The target is a probable nicotinate-nucleotide adenylyltransferase from bacteria, a type of enzyme that helps make NAD. The site combines strands and loops near the start of the chain with neighbouring helices and the C-terminal tail, offering both nonpolar surface and exposed backbone.

Target sequence: MVKPENNLNQKKTKIGILGGTFDPAHKGHLEISKQAKKILELKNIIWAITKQNPFKNTSKTDLKNRIKFAKKIIGKNNFIKVKFYEEKVLSNKTIDLINYLNKDKKFEIYFIMGADNLINFHKWYKWKSIIKKCNLLVFDRQGYKAKSLKSVTYNGVNKNRLSFINFKKVNISSSQLRKI

Starting binder, a 69-residue miniprotein: QVDPEDYFFDFGFTFEDLLEEFEDLAKKSKDKEFNRKIIKKMRAALKAEGNDEYFREAMYEYIRYLLRQ

The two are predicted to dock like this:
């Protein structure tokens, strides 16, 4: 990873961004956050809670309850903060969140995703702008890493801005995965 | 265009994993009867295929209970 020298010798604060509905937050989110913090020496990790996807037909816990429960799961892990940015930013687009956080030029942003997310990242709104403005932290899950190395995004990113981390297997108790 | 919903994945967590987590939380609760009833509802939902909505309903009821403690 290469950072511009700014002649002020000021160290930017390393922060992680974990986006999701957190519906609900669970130990998987917490474990990923703990590993990311340790490996990259992140100061904080932000759980950037989104409003429900309008195209997903689910029974919904209201946003306040999802935030409260996420805080309960976080417990005393004070390096994790739950935040909802969509009203401040007037957007649910990831690029707009990244631009908002980069206004002060005080953060070194690590956007956290799974290897399977990397495979489809090029379908995200203004994905090229996102990868120019932050570092990607990619957790490999169930061997998706090999396929993700062939992705449009992987071949378009400055490799110094991308890190792979092996994630411990999530306990899978049935042959059919029922995603939350 | 909105970002794809799979950007918000649960890192391979399943409803079975969530039930285990809620069972652990229930061991710490003082309302033994309510916790047994709601965990039983979640467990029953996992045994009946296609009952993801039933599981979610029980789960949200339990989350609301946990938040009121």

All structures and outcomes here are computed, and none is measured in an assay. The binder has an N-terminal loop followed by three helices. Each step alters the working design, the best found so far.

## Step 1: Glu21Ile and Asp52Asn

The thing to know about Glu21Ile with Asp52Asn is that the pair greatly weakens the predicted interaction. In the binder's first helix, Ile21 still lies against the target's His26 and Lys27 but cannot make the glutamate's hydrogen bond to the Lys27 backbone. In the third helix, neutral Asn52 gives up a salt bridge to the target's Arg178. The binder moves, and its Asp24 also loses a salt bridge to Lys27. Either change could be responsible, and neither is kept.

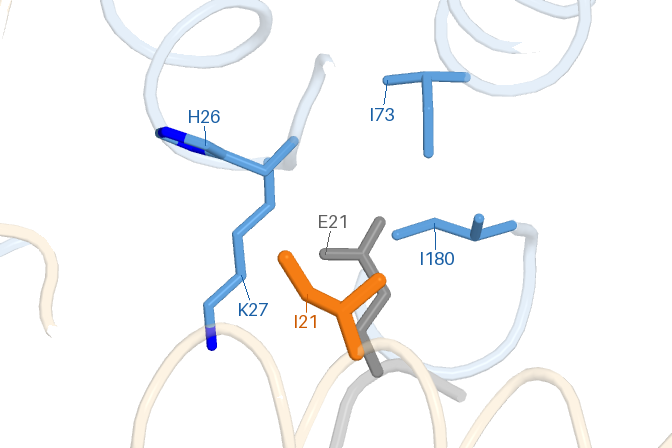
Glu21Ile beside the target's His26 and Lys27, with the old side chain gray, the new one orange and target residues blue. The close-ups each come from a single predicted structure, whose polar contacts are dashed; some don't hold up in repeat predictions, and the text doesn't count them.

## Step 2: Asp10Ala and Phe11Trp

Predicted affinity following Asp10Ala and Phe11Trp turns out much lower. In the binder's loop, Asp10 hydrogen-bonds to the target's His26, whereas alanine only grazes Gly20. The larger Trp11 keeps the target's Ile32 but trades its Leu18 for Phe139, and the binder settles differently. The lost bond, the added bulk or both may be the cause. The pair is dropped.

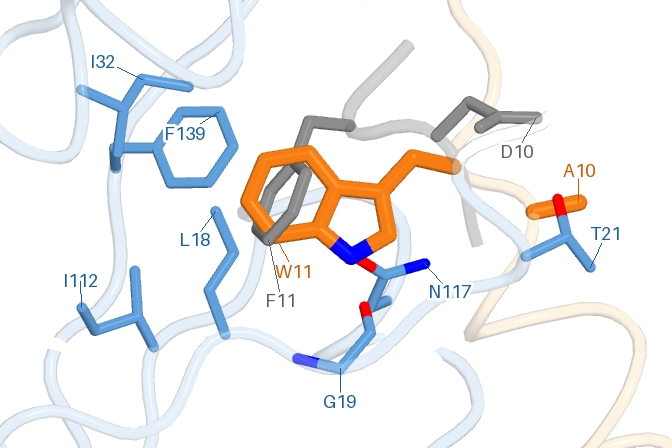
Phe11Trp and Asp10Ala near the target's Leu18, Ile32 and Phe139, with the old binder laid onto the new pose.

## Step 3: Leu18Met

Leu18Met is a loss for predicted binding. Leucine, in the binder's first helix, rests against the target's Pro24, His26 and Ile180. Methionine retains Pro24 and His26 but loses Ile180, and the binder's Asp24 parts from the target's Lys27. A slender, flexible chain probably fills this space less well, and leucine stays.

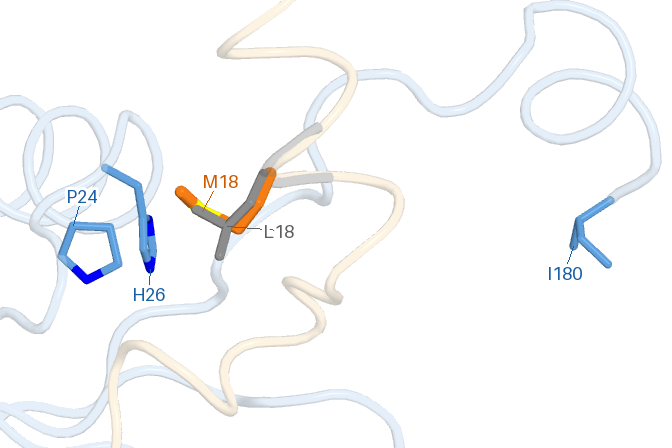
Leu18Met among the target's Pro24, His26 and Ile180.

## Step 4: Gln1Lys, Phe9Ala and Phe22Leu

Together, Gln1Lys, Phe9Ala and Phe22Leu sharply weaken the modelled interaction. Binder position 1 has little contact either way. Shrinking Phe9 in the loop removes its packing against the target's Met113 and Gly114, while Leu22 in the first helix scarcely reaches the target's Phe69, which Phe22 covers. Lost nonpolar contact is the likely cost, though it cannot be divided between the rings. All three are discarded.

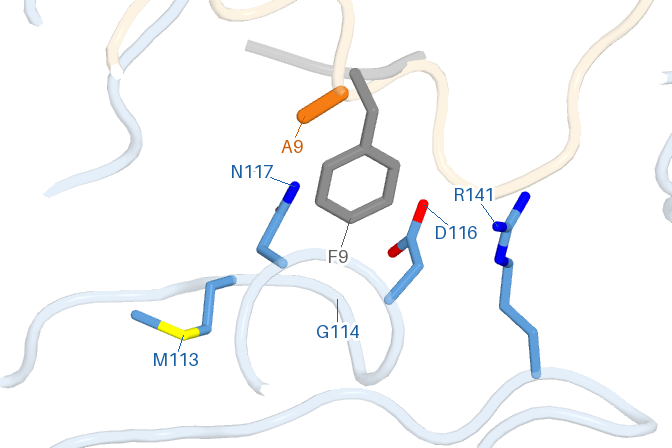
Phe9Ala beside the target's Met113, Gly114 and Asn117.

## Step 5: Asp6Ser and Asp17Ser

Computed affinity following Asp6Ser and Asp17Ser comes out lower. Loop position 6 has no lasting target contact in either form. In the first helix, Asp17 lies against the target's Asn171, but the shorter serine only brushes Ile172, and the binder repositions. That lost contact may matter, although two negative charges disappear as well. The working design stands.

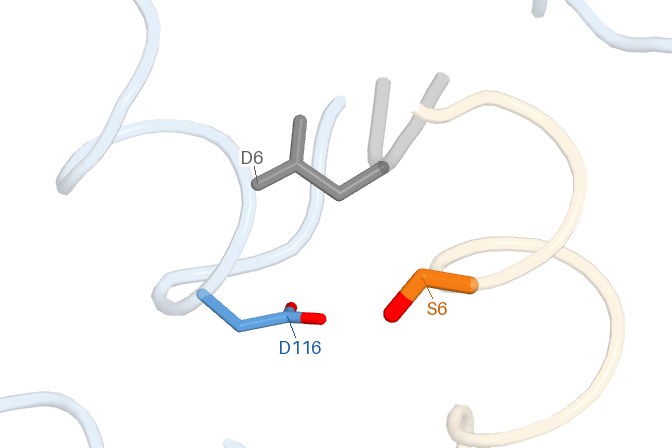
Asp6Ser and the target's Asp116, with the old binder laid onto the new pose.

## Step 6: Asp10Tyr and Gly12Asp

Asp10Tyr with Gly12Asp is a heavy loss for predicted binding. Beforehand, the loop's Asp10 bonds to the target's His26 and Gly12 sits at the edge of its Arg141. The variant cannot be placed reliably, so its contacts offer no explanation. A bulky ring may crowd the site, or the loop may need glycine's flexibility. Neither change survives.

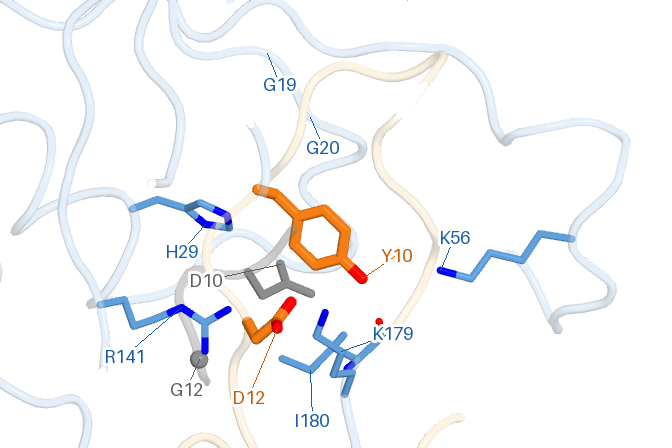
Asp10Tyr and Gly12Asp near the target's Gly20, His29 and Arg141, with the variant laid onto the earlier design's pose.

## Step 7: Asp3Gln, Tyr7Met and Glu21Gln

The thing to know about Asp3Gln, Tyr7Met and Glu21Gln is that they strengthen the predicted interaction. In the loop, Gln3 gives up the aspartate's faint contacts, while Met7 keeps the tyrosine's contact with the target's Gly19 and adds a backbone hydrogen bond with Gly20. Gln21, whose amide can both donate and accept hydrogen bonds, engages the target backbone at Ala25 as well as Lys27, and reaches Ile73. Binder residues 14 to 16 also take hold of the target's Arg178. No single change can claim the credit, and all three enter the working design.

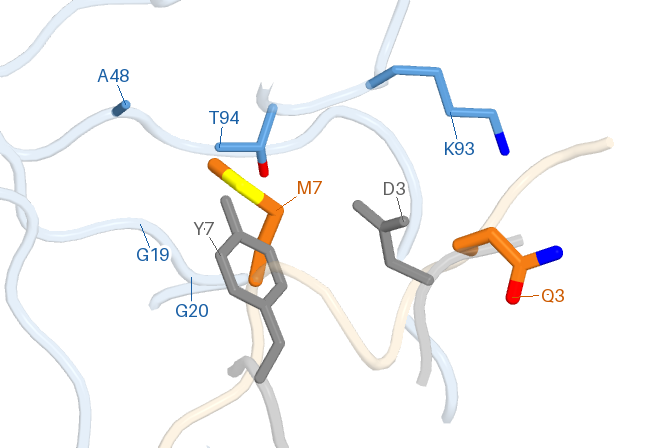
Tyr7Met and Asp3Gln near the target's Gly19, Gly20, Lys93 and Thr94, with the old binder laid onto the new pose.

## Step 8: Phe13Arg and Glu16Arg

Expected affinity following Phe13Arg and Glu16Arg turns out far lower. The loop's Phe13 touches the target's His26, Lys27, Gly28 and Ile180. Arginine retains only His26 while bonding to the backbone of the target's Asp23. In the first helix, Arg16 loses the glutamate's contacts with the target's Leu177 and Arg178 backbone, and binder residues 14 and 15 release Arg178 as the complex rearranges. Added positive charge plausibly suits this lysine- and arginine-bearing surface poorly. Both changes are set aside.

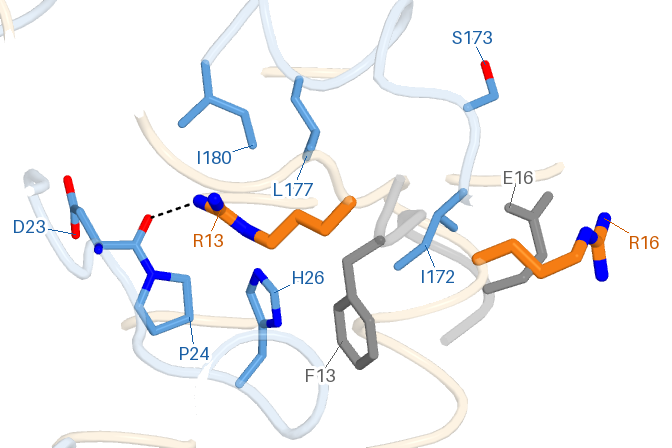
Phe13Arg and Glu16Arg near the target's Asp23, His26, Leu177 and Ile180.

## Step 9: Leu18Tyr

Leu18Tyr is a gain for predicted binding. Tyrosine preserves leucine's contacts with the target's Pro24, His26 and Ile180 and adds a hydrogen bond to the Pro24 backbone. The binder adjusts: its Phe8, Phe9 and Asp10 pick up the target's Leu97, Trp124 and Thr21 respectively, while its Thr14 and Glu16 lose contacts with the tail. A flat ring with a polar group appears to fit better than either leucine or methionine. Tyr18 is carried forward.

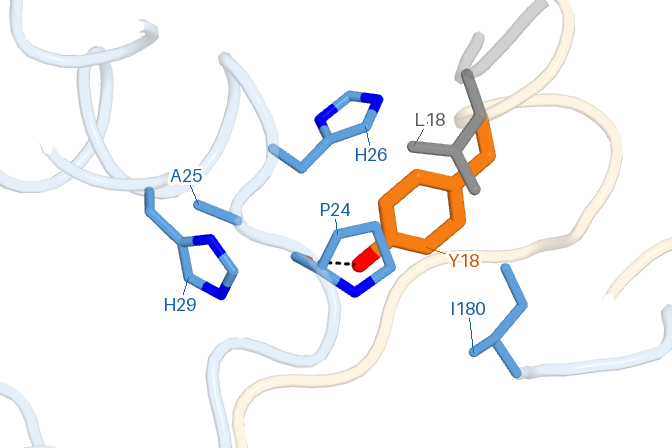
Leu18Tyr among the target's Pro24, His26 and Ile180.

## Step 10: Tyr18His and Ala45Asn

Tyr18His with Ala45Asn strengthens the modelled interaction. Histidine's smaller polar ring still meets the target's Pro24, His26 and Ile180, though without the tyrosine's hydrogen bond. Position 45, in the second helix, only skims the target's Arg178 before and after. Elsewhere, the binder's Phe8 and Glu20 lose contacts. The contacts do not explain the gain, but they suggest that the bond to Pro24 is dispensable. Both changes join the working design.

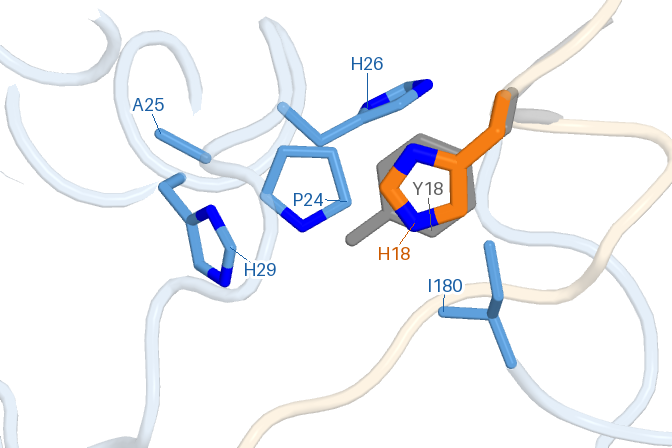
Tyr18His among the target's Pro24, His26 and Ile180.

## Step 11: Asp24Glu

Predicted affinity following Asp24Glu is essentially unchanged. The longer side chain in the first helix keeps its charge but loses the salt bridge to the target's Lys27, while the backbones of the binder's Asn45 and Ala48 gain hydrogen bonds to the target's Arg178. Either the bridge contributes little or the new bonds compensate. Asp24 remains.

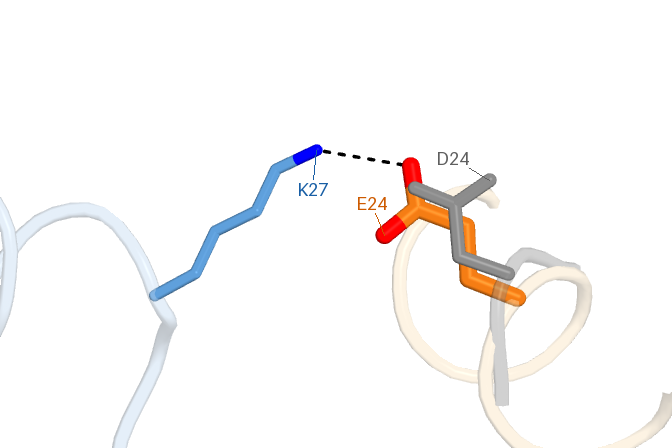
Asp24Glu beside the target's Lys27.

## Step 12: Phe13Tyr and His18Tyr

Phe13Tyr with His18Tyr is a large loss for computed binding. Tyr18 recovers its hydrogen bond to the target's Pro24. However, Phe13 in the working design nestles among the target's His26, Gly28, His29 and Ile172 and pairs backbones with Ile180, and Tyr13 keeps only His26. The binder shifts, and its Asp10, Phe11 and Asp17 lose contacts too. Position 13 is the likelier culprit, and neither change is retained.

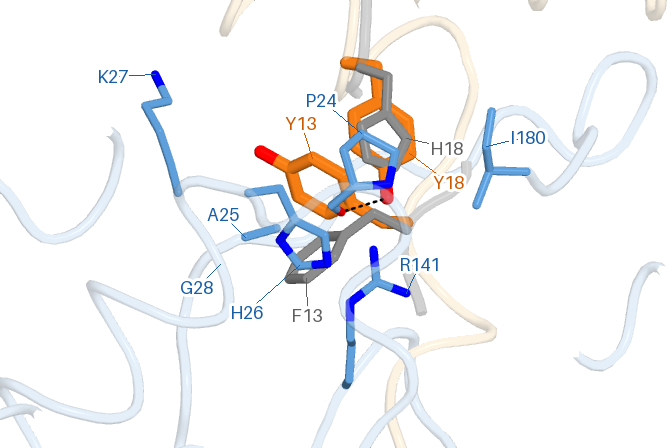
Phe13Tyr and His18Tyr near the target's Pro24, His26, Gly28 and Ile180.

## Step 13: Phe13Tyr

The thing to know about Phe13Tyr alone is that it greatly weakens the predicted interaction. Tyrosine hydrogen-bonds to the target's Gly28 backbone and touches His26 and Lys27, but surrenders His29, Ile172 and Ile180. The binder's Phe11 and Gly12 also let go of the target's Arg141. One hydroxyl is thus enough for a large loss, probably because accommodating it disturbs the surrounding loop. Phenylalanine stays.

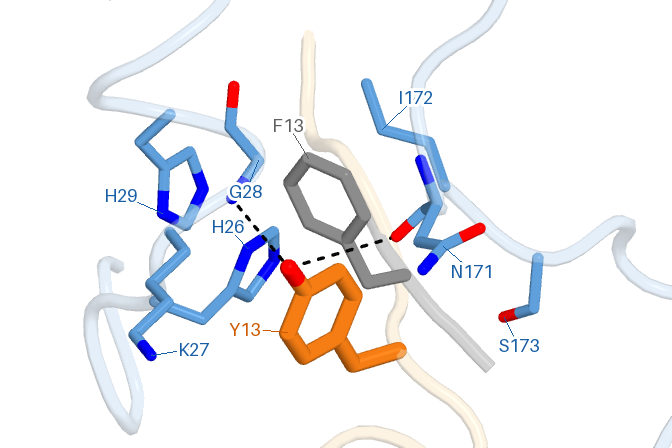
Phe13Tyr among the target's His26, Gly28, His29 and Ile172.

## Step 14: Met7Asp

Modelled affinity following Met7Asp turns out much lower. By now the loop's Met7 rests against the target's Thr94. Aspartate meets Lys93 and Trp124 instead, with no salt bridge, and the binder's Phe13 loses its backbone bond to the target's Ile180. A short, charged side chain seems a poor substitute for a longer nonpolar one here. Met7 is kept.

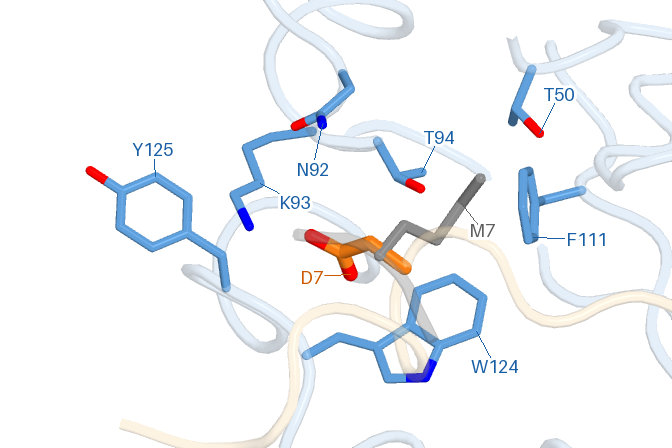
Met7Asp near the target's Lys93, Thr94 and Trp124.

## Step 15: Phe13Leu

Phe13Leu is a severe loss for predicted binding. Leucine is nonpolar but lacks the flat ring that lies among the target's His26, Gly28, His29 and Ile172. No dependable arrangement emerges for this variant, so its contacts are unknown. Taken with tyrosine's result, this suggests that shape matters here as well as nonpolar character. The change is not adopted.

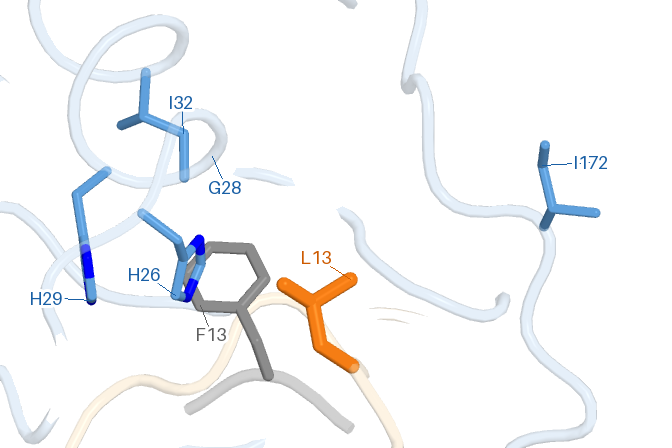
Phe13Leu among the target's His26, Gly28, His29 and Ile172.

## What the target wants

The best design comes from step 10 and differs from the start by Asp3Gln, Tyr7Met, Leu18His, Glu21Gln and Ala45Asn. It is predicted to bind far better, with a confidently modelled interface.

Final binder: QVQPEDMFFDFGFTFEDHLEQFEDLAKKSKDKEFNRKIIKKMRANLKAEGNDEYFREAMYEYIRYLLRQ

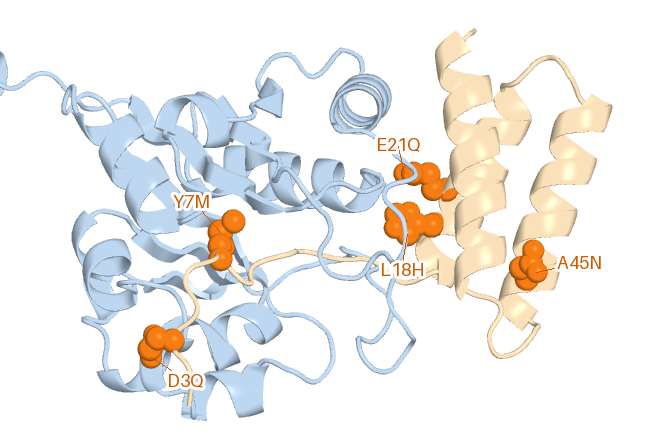
The whole final complex, with the target pale blue, the binder pale orange and side chains that differ from the start as orange spheres.

The predictions most clearly favor phenylalanine at binder position 13, beside the target's His26 and His29, and a ring with a polar group at 18, against its Pro24, His26 and Ile180. They also prefer methionine to aspartate at 7.

Evidence from combined changes is less certain. It favors keeping the binder's Phe9 and Phe11 against the target's Met113, Asp10 bonded to its Thr21, a flexible Gly12 beside its Arg141, and Phe22 against its Phe69. Hydrogen-bonding side chains appear to suit binder positions 17 (aspartate) and 21 (glutamine), as does an acid at 52 opposite the target's Arg178. The binder's Phe15, Met59, Tyr60, Ile63 and Leu67 add packing but are untested, while position 24 tolerates either acid.

The predictions argue against tyrosine or leucine at 13, methionine at 18 and the pair of arginines at 13 and 16. They give little reward for a new hydrogen bond that comes at the expense of the loop's existing fit.